# Side-chain chemistry of a minibinder against a YdaT domain

The target, a bacterial toxin YdaT domain-containing protein from Enterobacteriaceae, offers a chemically mixed site. Arginines and a lysine lie alongside glutamates, with tryptophan and histidine rings among them. A binder must meet both signs of charge and cover these rings without stranding polar groups.

Target sequence: MIIRHENIRCALLAWAAESSQEFVASAIAAAYLDLGGHELPLIRITDPVSQRHESWRNQQNIFHRWLSGETPEQRRKIQLLLPAISEEIPPLLRLRMEFADSIEYRAVIRAREELNRAFDDLLRAVLSGTGGRQADRARDGPATLRQGNP

Starting binder, 92 residues: PISPEDALREYLAIVEELKARGYTAEEIDMELSALAERQGLEAAILPEDDAEGLVGEEDNVIYPNPDSPRGAYYARIQVDGKPLVLRVARAQ

This is the structural model for those sequences.
């Protein structure tokens, strides 16, 4: 399965928002090393207090150097992490990451966004119109049907 | 609010001051990252290989990345004789 860099980025940022960049980076680093990873300079964190600098280095590498994905090398490094990410990321975020490019999934997301916009537009119209009940009666006023001028 | 380009220009001056005070590249990276966060920006010092193709050969020359949706700017720097690249962009 090929997962585009932007889908991985969105998933990791969502995961960090539910937890922290420190927790996410440490989990990924441990899984990467457990899977036999050796190319990337990630460090296993067993004591975050005594390994504060190493923990920060993992965070900076993942979230601020590689995840930006602005060069092929940055994107390649994130792809090397994908097995570790997939193993550790919460299951719902993993599913979103994996299916983000599915035609069916994208169609569902697009339809939901359109529905949400329609509700927002309706709410705005109702609040601006201060209750639309009165508009219907105003349109039917008999005075507007008088004969025209002379 | 300061643009990423203007921030990078200021950060390049801060790099030179911190080098003169004996800061390591990691310490400079930490300081600039914290400053950028306070300014609503993102900053990182990258290995040269991670920014290949985005900077020229001359130090302290600022380059835009026109393909960056966050408006990233890059500049080559040197710390302790090691060539590095400083990136500044709008925060997520």
């Amino acid at each position: 399965m090929i997962i585009r860099h932007e889908n991985i980025r969105c998933a990791l940022l969502a995961w960090a928002a539910e937890s922290s960049q420190e927790f996410v980076a440490s989990a990924i680093a441990a899984a990467y090393l457990d899977l036999g990873g050796h190319e990337l300079p990630l460090i296993r964190i067993t004591d975050p207090v005594s390994q504060r600098h190493e923990s920060w280095r993992n965070q900076q590498n993942i979230f601020h150097r590689w995840l930006s994905g602005e060069t092929p090398e940055q994107r390649r490094k994130i792809q090397l992490l994908l097995p570790a990410i997939s193993e550790e990321i919460p299951p719902l975020l993993r599913l979103r990451m994996e299916f983000a490019d599915s035609i069916e999934y994208r169609a569902v997301i697009r339809a939901r966004e359109e529905l949400n916009r329609a509700f927002d537009d309706l709410l705005r119209a109702v609040l601006s119109g201060t209750g639309g009940r009165q508009a219907d009666r105003a349109r039917d006023g008999p005075a507007t049907l008088r004969q025209g001028n002379p | 609010p300061i643009s990423p380009e203007d921030a990078l220009r200021e950060y390049l001056a801060i790099v030179e001051e911190l080098k003169a005070r004996g800061y390591t590249a990691e310490e400079i990276d930490m300081e600039l990252s914290a400053l950028a966060e306070r300014q609503g920006l993102e900053a990182a010092i990258l290995p040269e290989d991670d920014a290949e193709g985005l900077v020229g050969e001359e130090d302290n020359v600022i380059y835009p990345n026109p393909d960056s949706p966050r408006g990233a700017y890059y500049a080559r720097i040197q710390v302790d004789g090691k060539p590095l690249v400083l990136r500044v962009a709008r925060a997520q």

All structures here are computed, and each statement about binding is a prediction from a modelled interface rather than a measurement. Each design is made from the best design so far, and its mutations are carried forward only if predicted binding improves.

## Helix 2, the strands and the loops

The first design mutates binder serine 33 to glutamine and serine 68 to histidine. Predicted affinity decreases sharply relative to the starting binder. Ser33, in helix 2, originally hydrogen-bonds to target Gln60, and the binder's loop residue Ser68 to target Glu70. The mutant has no reliable modelled placement. Larger side chains may not fit these short-range bonds, but either mutation could be responsible.

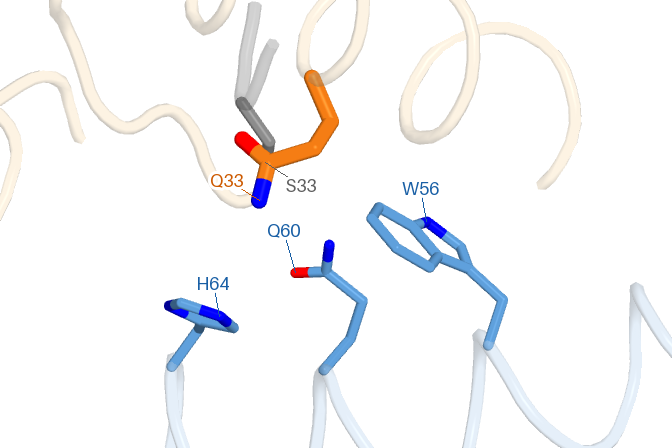
Serine 33 to glutamine near target Trp56, Gln60 and His64, with the old side chain gray, the new one orange and target residues blue. Here and below, any dashes link polar atoms that lie close in one sampled model; some don't hold up in repeat predictions, and the text doesn't count them.

Mutating binder aspartate 49 to serine and alanine 72 to glycine produces much weaker predicted binding. These loop residues only graze target Glu73 and Glu70, respectively, yet the new complex cannot be modelled with confidence. Such marginal contacts do not explain the loss.

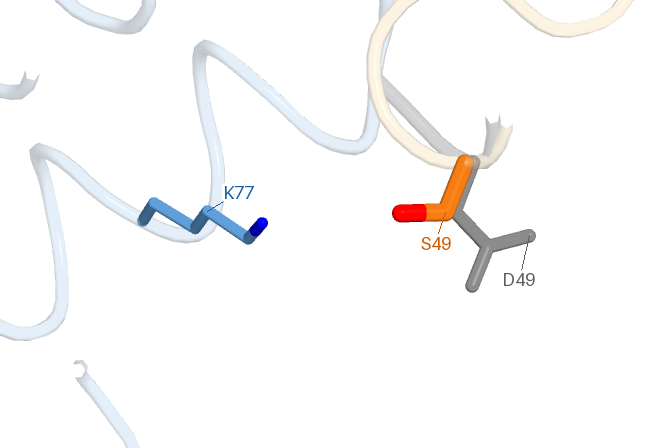
Aspartate 49 to serine, with target Lys77.

For binder alanine 44 to valine with arginine 87 to tyrosine, predicted binding moves steeply downward. Ala44, in strand 1, rests against target His64, while Arg87, in strand 3, forms a salt bridge with target Glu70. No dependable binding mode emerges for the mutant. Valine may crowd the histidine and tyrosine cannot supply the positive charge, although the two effects are not separated.

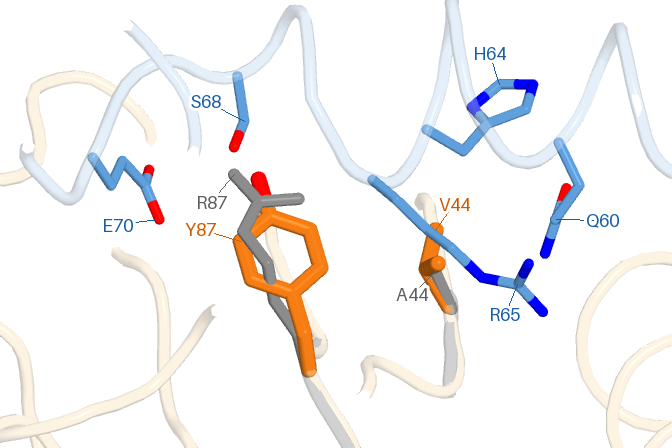
Arginine 87 to tyrosine and alanine 44 to valine, overlaid on the earlier pose, with target Gln60, His64, Arg65, Ser68 and Glu70.

The predicted affinity conferred by binder aspartate 29 to glutamine and glutamine 92 to tyrosine falls far below that of the starting binder. From helix 2, Asp29 lies against target Trp56, hydrogen-bonds to Gln60 and pairs with Arg65. The binder's terminal Gln92 touches target Leu13. The mutant's placement is uncertain. Losing the charge opposite the arginine is a plausible cause, though the tyrosine may contribute.

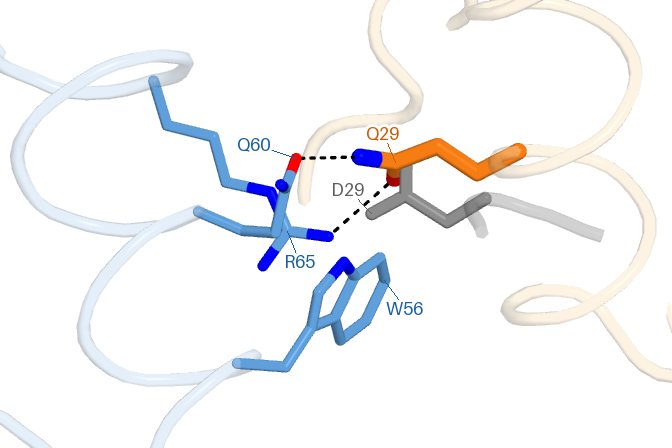
Aspartate 29 to glutamine, with target Trp56, Gln60 and Arg65.

## The loop at binder positions 49 and 50

With binder aspartate 50 mutated to serine, predicted affinity drops greatly. Asp50 makes backbone-mediated hydrogen bonds with target Thr71 and Gln74 and a salt bridge with Lys77, while lying near the like-charged Glu73. Serine would relieve that repulsion, but it yields no convincing complex. This single mutation suggests that the carboxylate is worth more than the repulsion costs.

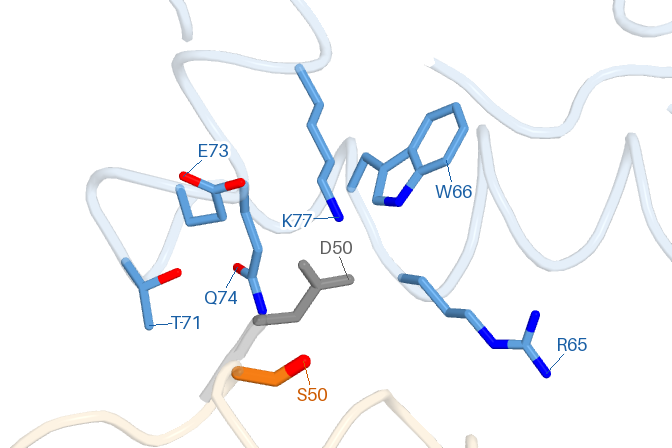
Aspartate 50 to serine, overlaid on the earlier pose, with target Arg65, Trp66, Thr71, Glu73, Gln74 and Lys77.

What binder aspartate 49 to arginine and serine 68 to histidine produce is far weaker predicted binding. Position 49 originally brushes target Glu73, and binder Ser68 hydrogen-bonds to target Glu70; the new contacts cannot be established. Arginine could be repelled by target Lys77, but the histidine also appears in the first design and might account for both losses.

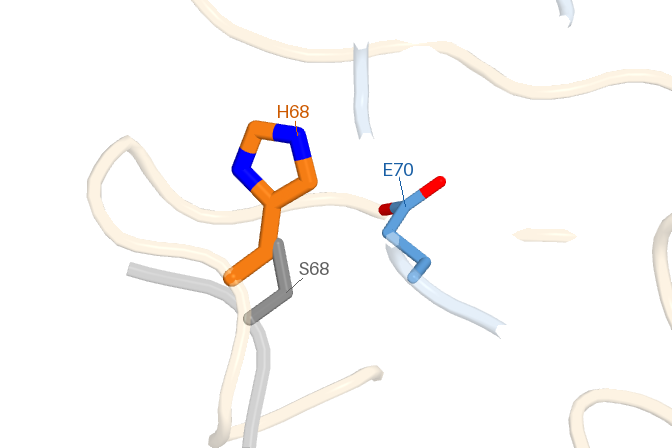
Serine 68 to histidine, with target Glu70.

Binder aspartate 49 to glutamate moves predicted binding upward. Where aspartate scarcely reaches target Glu73, glutamate forms a salt bridge with target Lys77, and the neighbouring binder Asp50 gains packing against that lysine. Glu49 also comes close to the negative Glu73. The extra methylene appears to provide enough reach for attraction to outweigh repulsion. Glu49 is carried forward in the new best design so far.

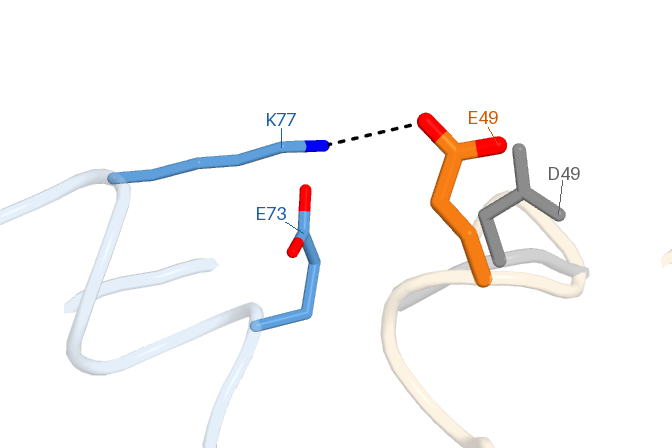
Aspartate 49 to glutamate, with target Glu73 and Lys77.

## The carboxylates of helix 2 and the loop

The predicted affinity of a design with binder aspartate 29 to tyrosine and leucine 54 to tyrosine trails the best design so far by a wide margin. The mutations replace the acid that engages target Trp56, Gln60 and Arg65, and a loop leucine lying against target Thr71. The model cannot settle on a placement. Lost charge, added bulk or both may be responsible.

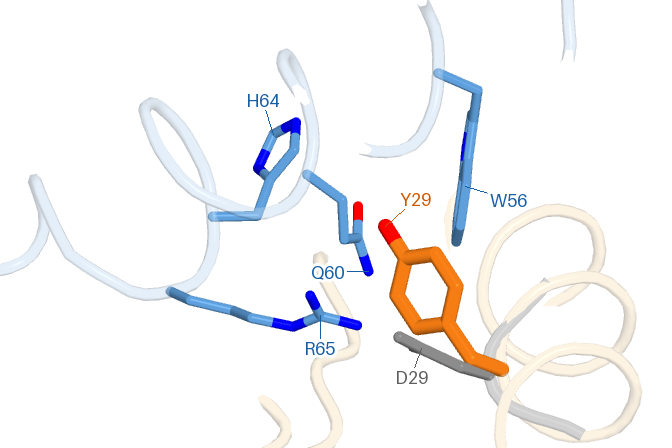
Aspartate 29 to tyrosine, overlaid on the earlier pose, with target Trp56, Gln60, His64 and Arg65.

After binder aspartate 29 is mutated to serine alone, predicted affinity again decreases sharply. No trustworthy arrangement replaces the original contacts with target Trp56, Gln60 and Arg65. Because serine is small, crowding is an unlikely explanation. Glutamine, tyrosine and serine all lack the negative charge, which points to the salt bridge with the arginine as the common loss.

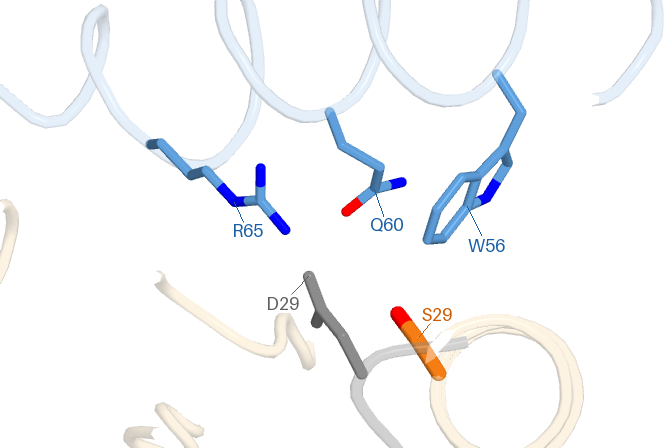
Aspartate 29 to serine, with target Trp56, Gln60 and Arg65.

Mutating binder glutamate 26 and aspartate 50 both to tyrosine gives much weaker predicted binding. In the best design so far, Glu26 of helix 2 packs against and hydrogen-bonds to target His53 and pairs with Arg57. Asp50 now also hydrogen-bonds to target Trp66, besides engaging Thr71, Gln74 and Lys77. The mutant cannot be positioned reliably, plausibly because neutral rings sustain neither salt bridge.

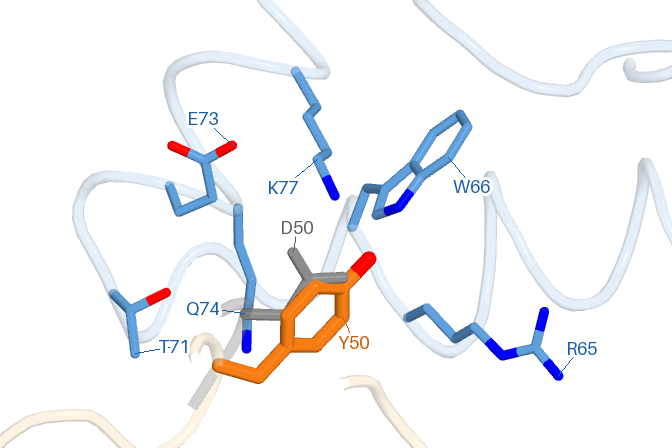
Aspartate 50 to tyrosine, overlaid on the earlier pose, with target Arg65, Trp66, Thr71, Glu73, Gln74 and Lys77.

## The strands and adjoining loops

For binder isoleucine 45 to phenylalanine, the predicted change in binding is strongly downward. Ile45, in strand 1, makes a backbone hydrogen bond with target Arg65, and the mutant's binding mode is unresolved. Phenylalanine has the same backbone groups, so this contact does not directly explain the result. The ring may disturb the packing that positions the strand.

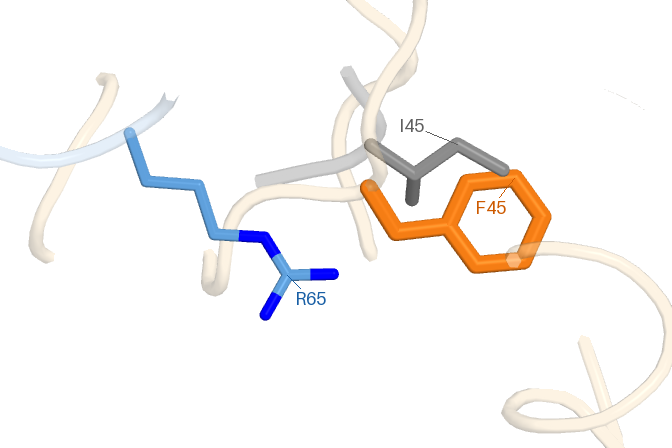
Isoleucine 45 to phenylalanine, with target Arg65.

The affinity predicted for binder arginine 70 to tyrosine with tyrosine 74 to phenylalanine is far below that of the best design so far. Binder Arg70 sits in a loop near the like-charged target Arg9, and binder Tyr74, in strand 2, hydrogen-bonds to target Glu70. Despite removing a repulsion, the pair gives no credible complex. The missing hydroxyl at position 74 or the new ring at position 70 could explain this.

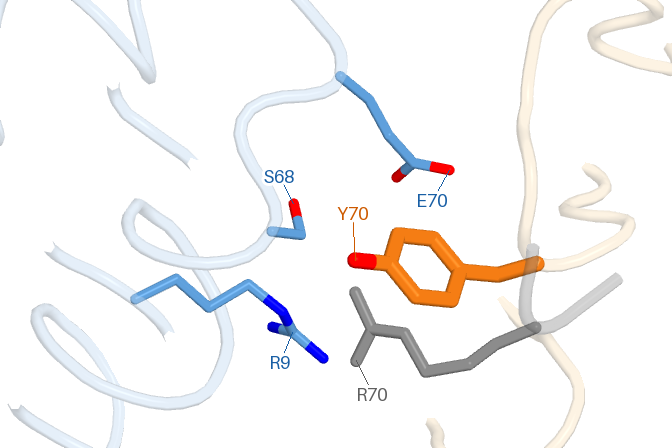
Arginine 70 to tyrosine, with target Arg9, Ser68 and Glu70.

Following binder arginine 87 to aspartate, predicted affinity decreases greatly. The mutation puts an acid where arginine forms a salt bridge with target Glu70, and the binder no longer finds a well-defined position. Together with the earlier tyrosine design, this suggests that strand 3 needs a positive charge here.

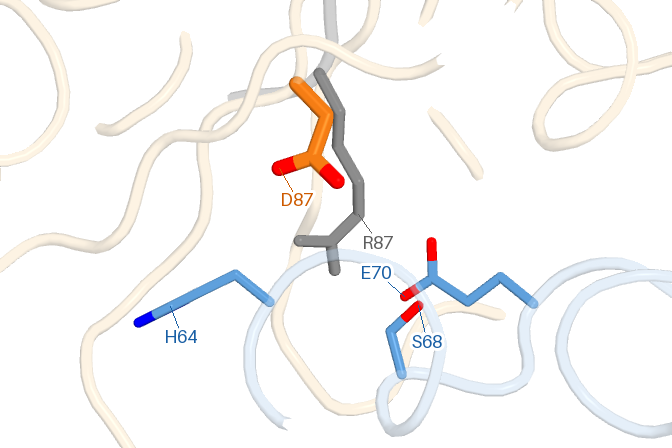
Arginine 87 to aspartate, with target His64, Ser68 and Glu70.

What binder glutamate 42 to lysine produces is much weaker predicted binding. Glu42, in strand 1, both packs against and hydrogen-bonds to target His64, whereas the lysine design cannot be placed with any certainty. Lysine cannot accept a hydrogen bond through its charged amine, and it may be unwelcome beside this largely basic part of the target.

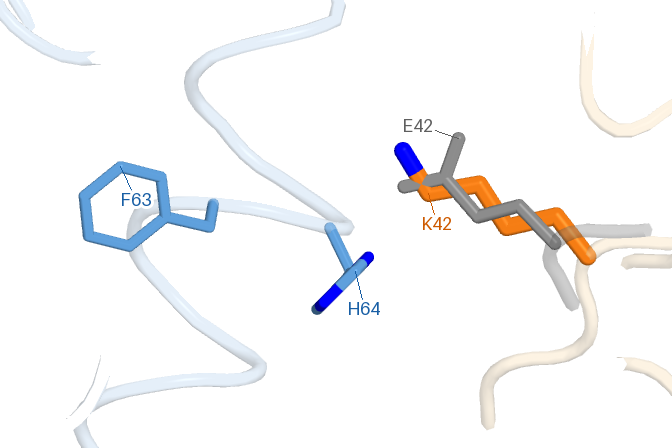
Glutamate 42 to lysine, with target Phe63 and His64.

With binder leucine 46 to phenylalanine and aspartate 50 to glutamate, predicted binding shifts far downward. Here the new contacts can be read. Phe46, in strand 1, lies against target Arg65 as leucine does. Glu50 keeps the bonds to target Trp66, Thr71 and Lys77, but loses the backbone bond with Gln74 and the packing against the lysine. Binder Glu49 loses its salt bridge, and neither acid remains close to target Glu73. The longer side chain may displace the loop, although the phenylalanine could share responsibility.

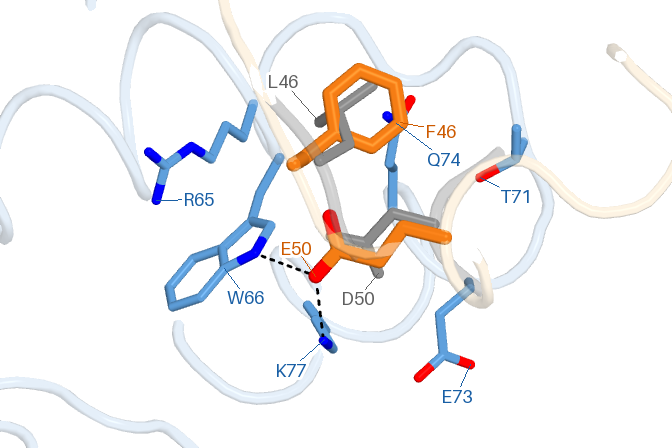
Aspartate 50 to glutamate and leucine 46 to phenylalanine, with target Arg65, Trp66, Thr71, Glu73, Gln74 and Lys77.

The predicted affinity conferred by binder glutamate 26 to arginine and aspartate 50 to leucine falls well short of the best design so far. The original acids pair with target Arg57 and Lys77, respectively, and without them the complex is poorly defined. Arginine would face a like charge, and leucine would bring hydrocarbon into a polar pocket. Either could be enough.

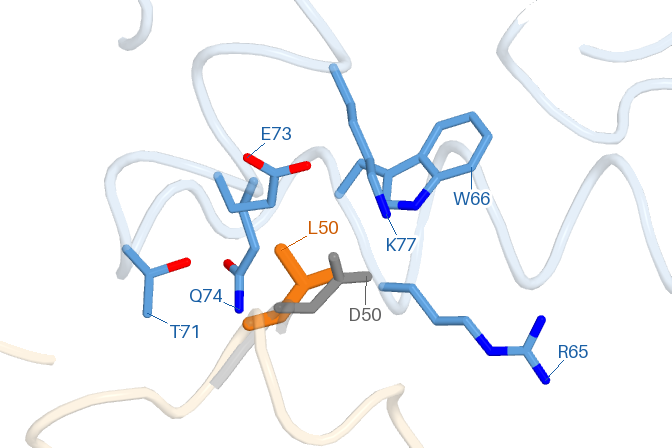
Aspartate 50 to leucine, overlaid on the earlier pose, with target Arg65, Trp66, Thr71, Glu73, Gln74 and Lys77.

## The surface around target Arg9 and Leu13

When binder glutamine 92 is mutated to leucine, predicted affinity increases. In the Glu49 design, this terminal glutamine only skims target Arg9 and Leu13, whereas leucine packs against Leu13. A better hydrophobic contact is the likely source of the gain. The best design so far now carries Glu49 and Leu92.

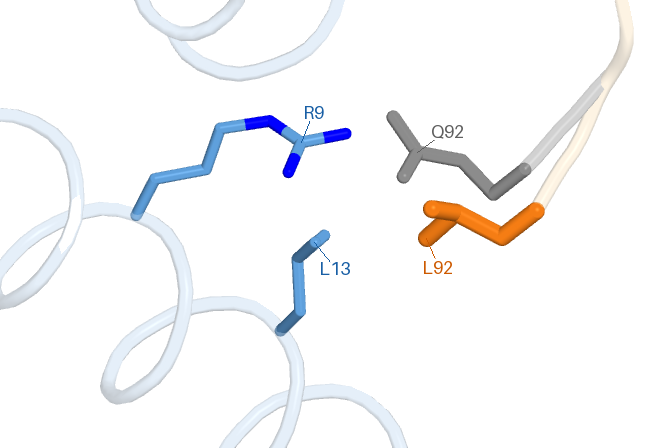
Glutamine 92 to leucine, with target Arg9 and Leu13.

Mutating binder arginine 70 to asparagine and leucine 92 back to glutamine produces tighter predicted binding, and both are kept. Asn70 removes the like charge near target Arg9 and only lightly touches target Ser68 and Glu70. Gln92 still packs against target Leu13 and now hydrogen-bonds to Arg9. Binder Asn65 gains a hydrogen bond to target Glu70, binder Ser68 packs against that glutamate, and binder Pro69 meets target Arg9. Binder Glu42 loses its hydrogen bond to target His64, and binder Asp50 its packing against target Lys77.

This design differs from the earlier Glu49 design only by Asn70, which isolates that mutation as beneficial, probably because relieving the repulsion lets the loop settle against the target. Whether leucine or glutamine at position 92 better accompanies Asn70 is untested.

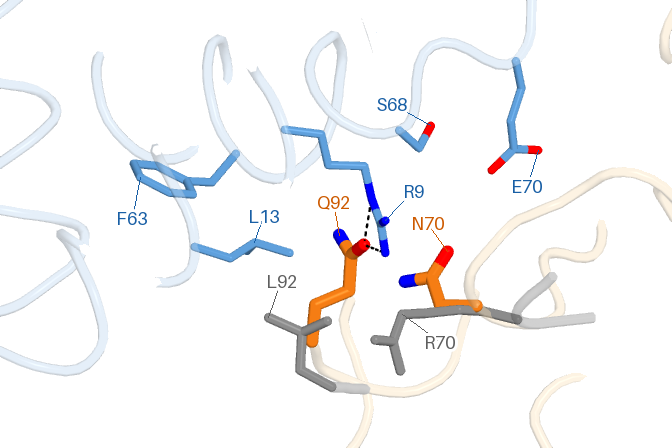
Leucine 92 to glutamine and arginine 70 to asparagine, with target Arg9, Leu13, Phe63, Ser68 and Glu70.

## What the target wants from a binder

The last design is the best overall. It differs from the start only by aspartate 49 to glutamate and arginine 70 to asparagine, and is predicted to bind far more strongly, with a confidently modelled interface.

Final binder: PISPEDALREYLAIVEELKARGYTAEEIDMELSALAERQGLEAAILPEEDAEGLVGEEDNVIYPNPDSPNGAYYARIQVDGKPLVLRVARAQ

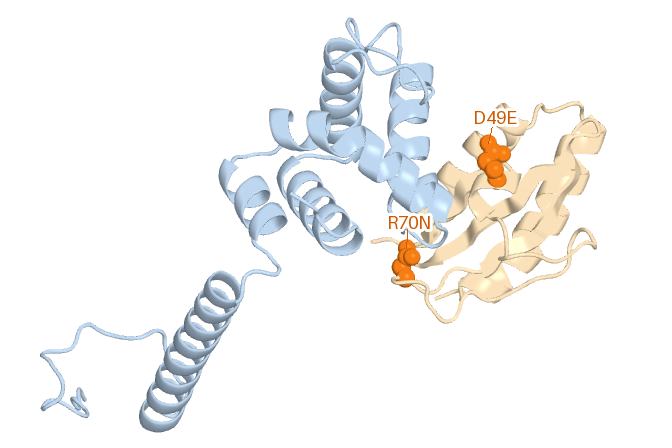
The final complex, with the target pale blue, the binder pale orange and the side chains that differ from the start as orange spheres.

The predictions favor charges matched locally to the target. Single mutations support binder Asp29 opposite target Arg65, binder Asp50 opposite target Lys77, binder Arg87 opposite target Glu70 and binder Glu42 beside target His64. Binder Glu26 pairs with target Arg57, though it is only tested alongside other mutations. Glutamate is favored over aspartate at position 49, but its salt bridge is absent from the final contacts, so the reason remains tentative.

Around these charges, the models favor retaining binder Met30 against target His53 and Trp56, and binder Ala44, Ile45 and Leu46 along target His64 and Arg65. Neutral hydrogen-bonding groups complete the interface: binder Ser33 meets target Gln60, while binder Asn65, Ser68 and Tyr74 surround target Glu70. Position 70 favors a small, neutral asparagine over arginine, and position 92 accepts leucine or glutamine against target Leu13.

The predictions argue against neutralizing or reversing the paired charges, placing a positive side chain near target Arg9, and introducing aromatic bulk, which accompanies a large loss in every design that tries it.